# Minibinder design review: a Thiotrichales heme-binding protein

The target is a heme-binding protein from Thiotrichales, or possibly one domain of it.

Target sequence: MLLQKSVHLSLAFLCLMPLTASATEVLEERNIGMTLARDLASEAIMACREKGYSVSAVVVDKHGNQRVALRDDFASKFTLQIAEEKANATIMSGLKSGDFRAQRGDIRPELNHVEGILMMVGGLPIISGGSRIGAIGVSGAPGGEKDEACAQVALDKLEDRLGF

Starting binder sequence: GVEEVFKKFDLTDEQKEAVKEIAEFLDKALAGDAEESVKKMKELAKLLSPDVLEAFFEGEMEKSSQPGQVEIYYYIVQKSVN

The two are predicted to dock like this:
Amino acid sequence: MLLQKSVHLSLAFLCLMPLTASATEVLEERNIGMTLARDLASEAIMACREKGYSVSAVVVDKHGNQRVALRDDFASKFTLQIAEEKANATIMSGLKSGDFRAQRGDIRPELNHVEGILMMVGGLPIISGGSRIGAIGVSGAPGGEKDEACAQVALDKLEDRLGF
Amino acid sequence: GVEEVFKKFDLTDEQKEAVKEIAEFLDKALAGDAEESVKKMKELAKLLSPDVLEAFFEGEMEKSSQPGQVEIYYYIVQKSVN
Repeated sequence: MLLQKSVHLSLAFLCLMPLTASATEVLEERNIGMTLARDLASEAIMACREKGYSVSAVVVDKHGNQRVALRDDFASKFTLQIAEEKANATIMSGLKSGDFRAQRGDIRPELNHVEGILMMVGGLPIISGGSRIGAIGVSGAPGGEKDEACAQVALDKLEDRLGF
Repeated sequence: GVEEVFKKFDLTDEQKEAVKEIAEFLDKALAGDAEESVKKMKELAKLLSPDVLEAFFEGEMEKSSQPGQVEIYYYIVQKSVN
């Protein structure tokens, strides 16, 4: 019997030629710019103001680097740090920070010792064109669910600019 | 809050007392006597699980006139226990 060579040549070279995924030498990535980040943080603060809450809202880029930080007039300066750390829980996990907390309670003691990450409700991913381009965190409302709701209002309001 | 935590969790008498004392120290911290009160809360929190601490502080945030400040104290206490 002939070796599978002709089948290999017919199927492998025409149909089975692998899509080789070479390691990319120069990365291109989608990342949130300042203008959209500013407007998202501002809309989150305004959404919380409508409910009577004074909050900080921080947008971090795809890698968790701060892009914009806004603190409303009566929000403590420390809510800036907390908001950023909620956003970075989202960057670390790819999840809403509340979902990360709920799903990974088993590593919460360890993560409480990691600087810059906070497993508390109030962080949401920013998605554009199927890519996570950053995250937003909110701190200062009377409960993390209310912080998250303010961030969600901002994302909903700006959905056209996110490409939805 | 204290009542929510006592209803939701099966706590020992020692743990129940720790929750009550944390509530008292939180009130003192919110009133401006923060440094010593935070130290006391950190020590007492070692007796409690993360789930108990979360339920307590979320309840306090919901009823406080200073929810952002309660969240800051929760952050500090949460980071101190393991």

All structures here are computed rather than measured, so read every binding effect as a prediction.

## Step 1: E71D+K79Q

With E71D+K79Q, predicted binding to the target appears diminished. The mutations shorten an acid and remove a positive charge in binder helix 5. Neither this variant nor the start can be placed reliably on the target, so contacts offer no explanation. The start remains the running best.

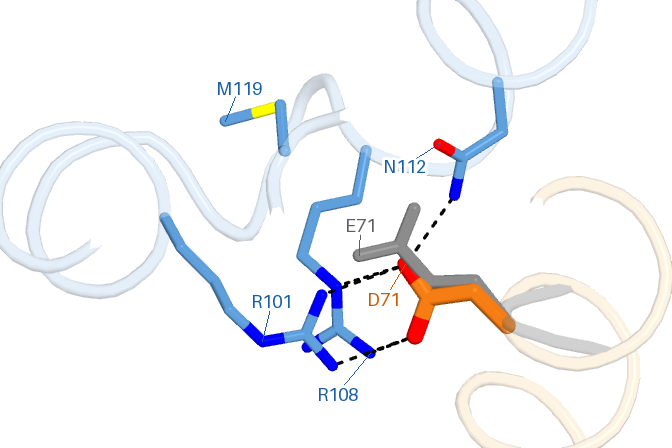
E71D with the old binder overlaid on the new pose, showing the old side chain in gray, the new in orange, and target R101, R108, N112 and M119 in blue. Dashes in these pictures mark polar contacts in a single prediction; the discussion ignores those that don't recur across predictions.

## Step 2: P67I

According to the prediction, the P67I variant binds worse than the running best. A branched hydrophobic residue replaces a proline in helix 5, but the binder's placement stays uncertain and the cause is unclear. P67 stays.

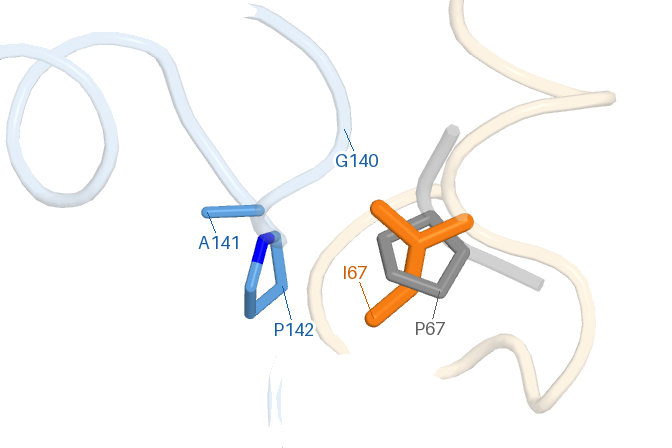
P67I with target G140, A141 and P142.

## Step 3: Y74L+Q78L

Y74L+Q78L versus the running best: the predicted advantage goes to the variant. The binder now takes a well-defined position, with both new helix 5 leucines against target M120. Aliphatic side chains plausibly suit this nonpolar methionine, although neither mutation can be credited separately. Both carry forward.

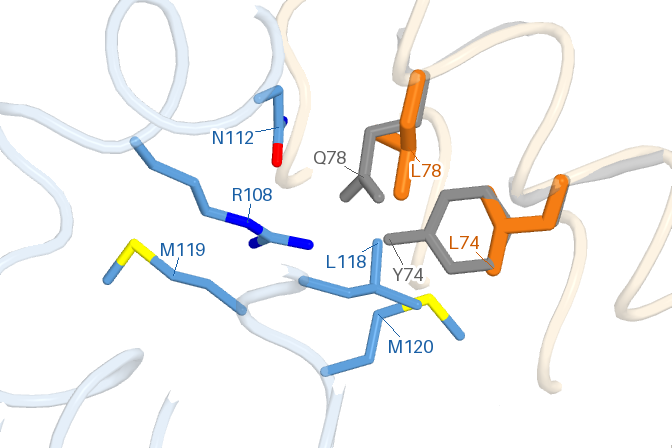
Y74L+Q78L with target R108, N112, L118, M119 and M120.

## Step 4: E54Q+E62Y

In the presence of E54Q+E62Y, modeled binding appears greatly diminished, and the pair is dropped. In helix 4 of the running best, E54 forms salt bridges with target R101 and R108, while E62 only grazes target P142 and K146. The variant has no reliable placement. Neutralizing the arginines' partner is a plausible cost, but the tyrosine may also contribute.

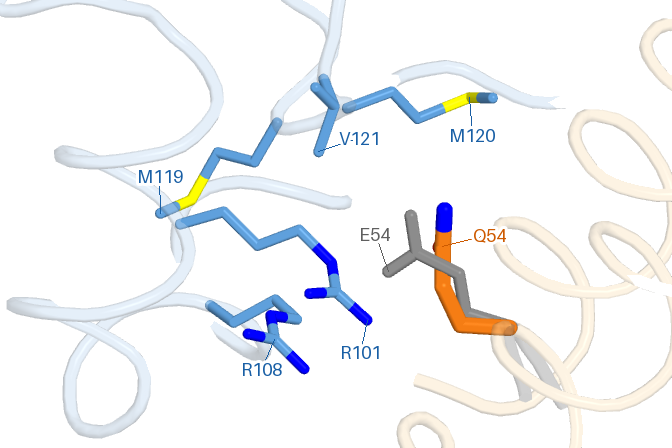
E54Q with target R101, R108, M119, M120 and V121.

## Step 5: E62W

The E62W variant is predicted to bind far worse than the running best. Exchanging this helix 4 acid for a bulky aromatic leaves the binding position unresolved. The marginal contacts of E62 with target P142 and K146 do not explain so large a loss. E62 is retained.

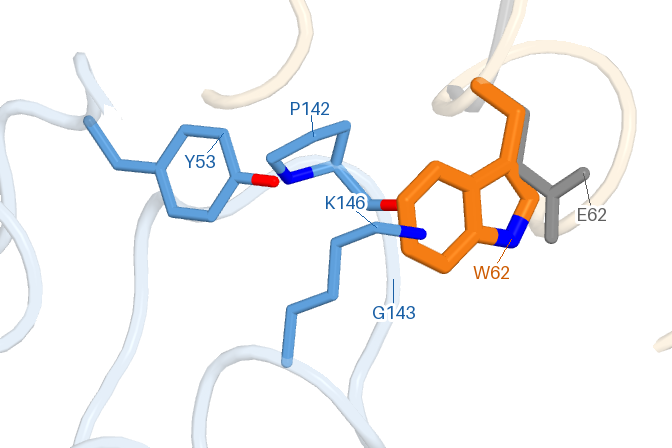
E62W overlaid on the earlier design's pose, with target Y53, P142, G143 and K146.

## Step 6: Y75M+N82L

Comparing Y75M+N82L with the running best, the prediction strongly favors the running best. Binder Y75, in helix 5, hydrogen-bonds to target Q81 and E85 and lies against I82, E85 and L118. The binder's terminal N82 merely brushes target P109 and H113. The variant loses its defined pose, possibly because methionine offers neither ring nor hydroxyl, though Y75M is not tested alone.

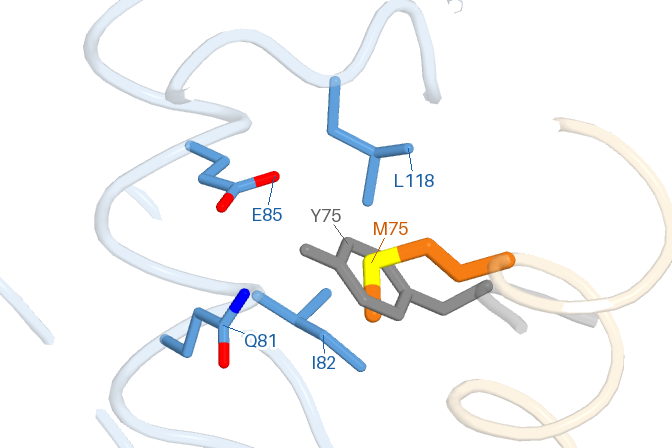
Y75M with target Q81, I82, E85 and L118.

## Step 7: E71Y

With E71Y, computed binding appears sharply diminished. Binder E71, in helix 5, forms a salt bridge with target K86, hydrogen-bonds to S139 and the G140 backbone, and touches M120. With tyrosine, no dependable pose emerges. The site seems to prefer a carboxylate to a large neutral ring, despite the like charge of target D147 nearby. E71 stays.

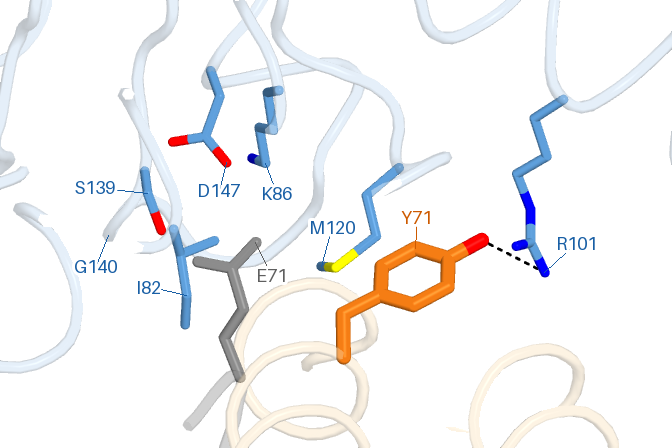
E71Y with target I82, K86, M120, S139, G140 and D147.

## Step 8: E54D

According to the prediction, the E54D variant binds better than the running best, which it replaces. The shorter acid keeps the salt bridges to target R101 and R108. Elsewhere, binder I72 gains contact with target I82, and binder L78 with target R108. Binder P50 leaves target P109, and binder D51 and K79 lose their salt bridges to target R108 and E85, respectively. A small shift in seating may underlie the gain, since position 54 keeps the same partners.

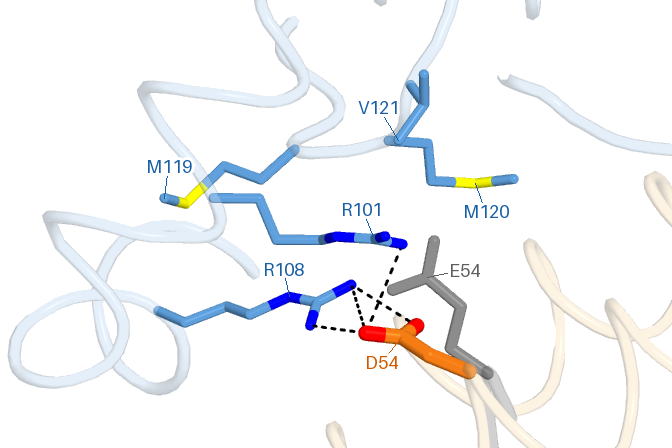
E54D with target R101, R108, M119, M120 and V121.

## Step 9: E62A+L78F

E62A+L78F versus the running best: a large predicted advantage to the running best. Binder L78 rests against target R108 and M120, and its backbone hydrogen-bonds to N112, while binder E62 is peripheral. The variant cannot be positioned with confidence. A rigid ring may fit poorly at 78, but removing the acid at 62 could matter too.

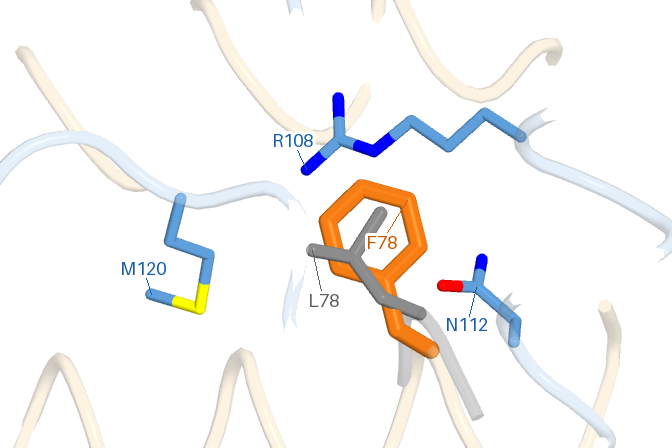
L78F with target R108, N112 and M120.

## Step 10: M61W+E62W

In the presence of M61W+E62W, predicted binding appears much weaker, and neither helix 4 mutation is kept. W61 retains the methionine's contact with target P142 and adds G143, while W62 finds no consistent partner. Binder P67 loses target A141 and P142, and binder K79 loses target N112. The added bulk may push the start of helix 5 off the target's loop.

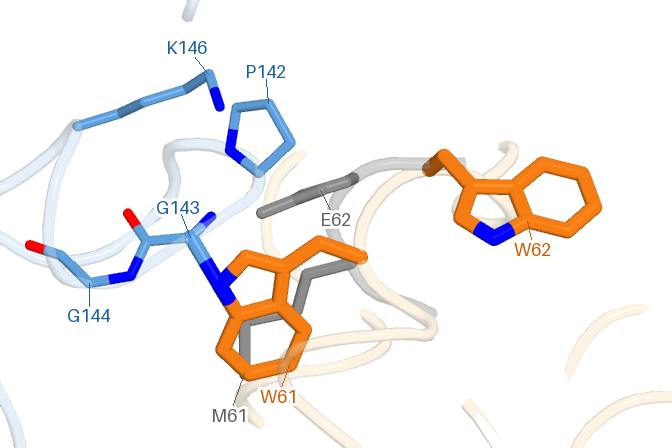
M61W+E62W with target P142, G143, G144 and K146.

## Step 11: P50N+D54E

The P50N+D54E variant is predicted to bind worse than the running best and is set aside. Binder P50, in helix 4, sits against target R108, whereas N50 only skims P109 and N112. E54 keeps the arginine salt bridges, and target R108 regains binder D51 but loses binder L78. Poorer packing at 50 and the reversal of step 8 could each contribute.

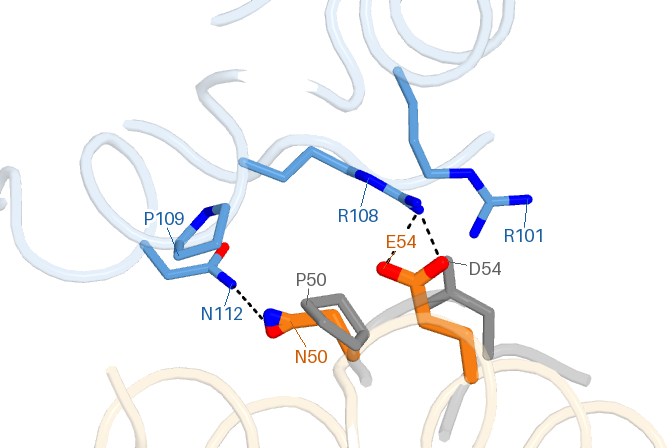
P50N+D54E with target R101, R108, P109 and N112.

## Step 12: E71Y+L78R

Between E71Y+L78R and the running best, computed binding favors the running best by a wide margin. The variant has no trustworthy pose, and tyrosine removes the charge that pairs with target K86. E71Y alone is similarly costly in step 7, so this result says little about arginine at binder position 78.

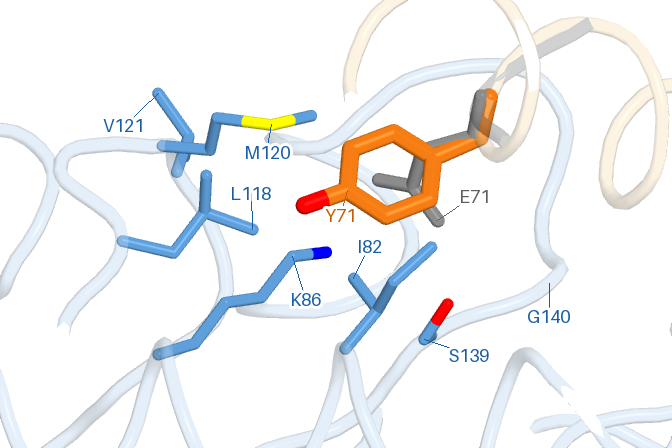
E71Y overlaid on the earlier design's pose, with target I82, K86, M120, S139 and G140.

## Step 13: D54E+M61Q

With D54E+M61Q, modeled binding appears greatly diminished, and the running best stands. Q61 still meets target P142 and adds a hydrogen bond to the A141 backbone. E54 keeps its salt bridges but no longer packs against target R101. Binder P50 loses target R108, and binder E71 loses its bond to the target G140 backbone. These losses may outweigh the new bond, though they do not clearly account for the size of the drop.

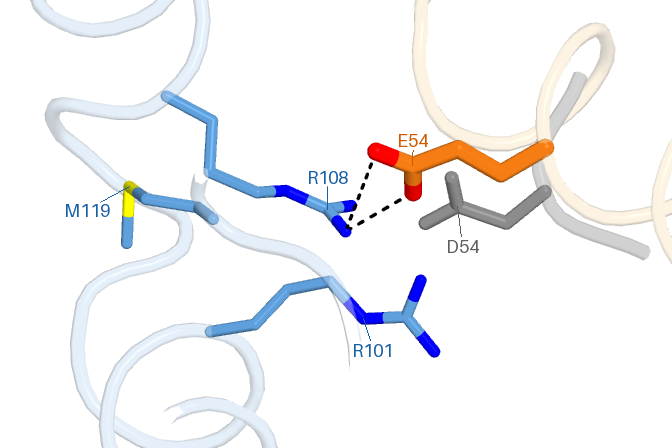
D54E with target R101, R108 and M119.

## Step 14: I72Y

According to the prediction, the I72Y variant binds far worse than the running best and is not adopted. Binder I72, in helix 5, lies on a hydrophobic patch formed by target F78 and I82. With the larger tyrosine, the binder's placement becomes uncertain, leaving no new contacts to explain the loss.

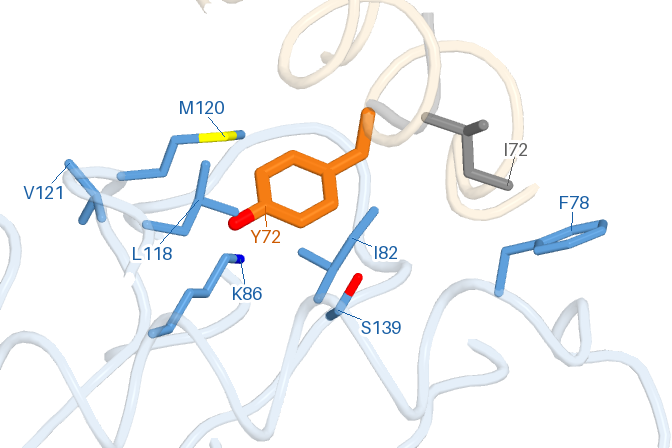
I72Y overlaid on the earlier design's pose, with target F78, I82, K86, L118 and M120.

## Step 15: P50L+I72Y

P50L+I72Y versus the running best: a large predicted advantage to the variant, which carries forward. L50 extends the proline's contact with target R108 to P109. Y72 lies against target F78 and I82, and binder Q69 joins it on F78. The gain comes even though binder E71 and Y75 lose hydrogen bonds to target G140 and E85, respectively.

Only P50L separates this variant from step 14, so leucine makes the difference when Y72 is present. Its nonpolar reach may steady a pose that accommodates the ring. Whether Y72 improves on isoleucine alongside L50 is untested.

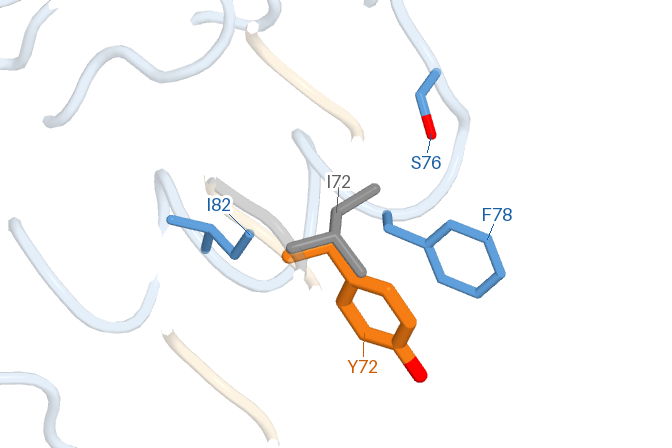
I72Y with target S76, F78 and I82.

## Step 16: G68M

In the presence of G68M, predicted binding appears diminished. Binder G68, in helix 5, makes only glancing contact with target T79 and G140. Methionine presses against both and reaches A75 and S76, but binder P67 loses target A141 and binder Y72 loses target I82. The side chain may act as a wedge, adding contacts at its neighbors' expense. Glycine stays.

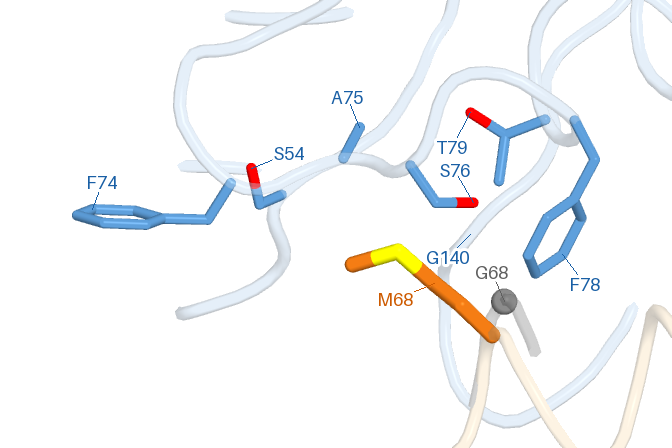
G68M with target A75, S76, F78, T79 and G140.

## Step 17: D54E+L78R

The D54E+L78R variant is predicted to bind better than the running best and takes its place. R78 preserves the contact with target M120 and the backbone bond to N112, adding packing against N112 and L118 and a further hydrogen bond to N112. Arginine's long stem plausibly stands in for leucine while its tip offers polar bonding.

E54 still pairs with target R101 and R108. Binder D51 regains target R108, binder Y75 again bonds to target E85, and binder L50 shifts from target P109 to N112. Step 8 favors aspartate at 54, which hints that R78 drives the gain, but the background differs and neither mutation is isolated here.

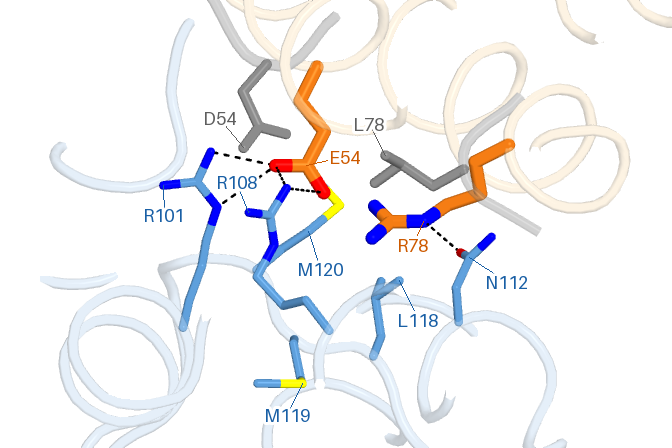
D54E+L78R with target R101, R108, N112, L118, M119 and M120.

## Step 18: E71D

E71D versus the running best: the predicted advantage stays with the running best. D71 retains contact with target I82 and the hydrogen bond to S139, but loses the K86 salt bridge and the packing against M120. Although it avoids the like charge of target D147, aspartate seems too short for this site.

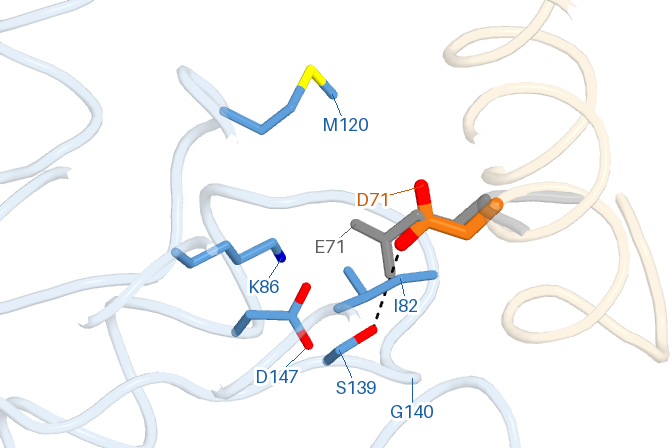
E71D with target I82, K86, M120, S139, G140 and D147.

## The resulting design: P50L+I72Y+Y74L+Q78R

The overall best design comes from step 17. It has a confidently modeled interface and is predicted to bind far better than the start.

Final binder sequence: GVEEVFKKFDLTDEQKEAVKEIAEFLDKALAGDAEESVKKMKELAKLLSLDVLEAFFEGEMEKSSQPGQVEYYLYIVRKSVN

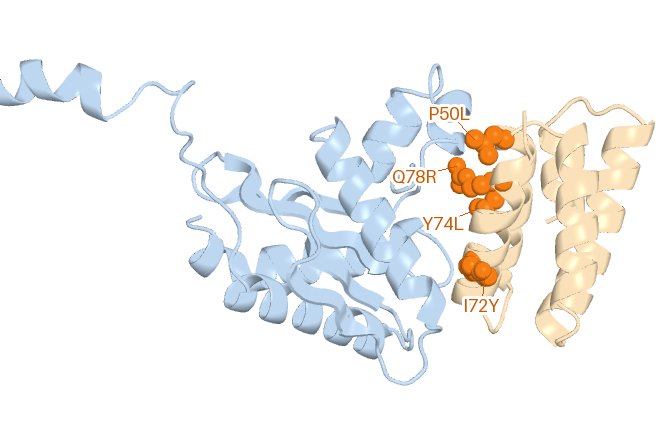
The whole final complex, with the target in pale blue, the binder in pale orange and side chains that differ from the start as orange spheres.

## What this target wants from a binder

On binder helix 4, the predictions favor an acid at 54 facing target R101 and R108, supported by binder D51 and E58. Both aspartate and glutamate form these salt bridges. Leucine is favored at 50, at least alongside Y72.

On helix 5, they favor glutamate at 71, long enough to reach target K86, and tyrosine at 75, which combines packing with hydrogen bonds to target Q81 and E85. Position 72 needs hydrophobic surface for target F78 and I82. Target M120 is well served by leucine at 74 and by leucine or arginine at 78, where arginine engages target N112 more fully.

The predictions argue against shortening E71 or making it tyrosine, placing methionine at 68, and introducing Y72 while P50 remains. Every variant that replaces E62 or M61, neutralizes 54, removes Y75 or puts phenylalanine at 78 also fares far worse, although among these only E62W is tested alone.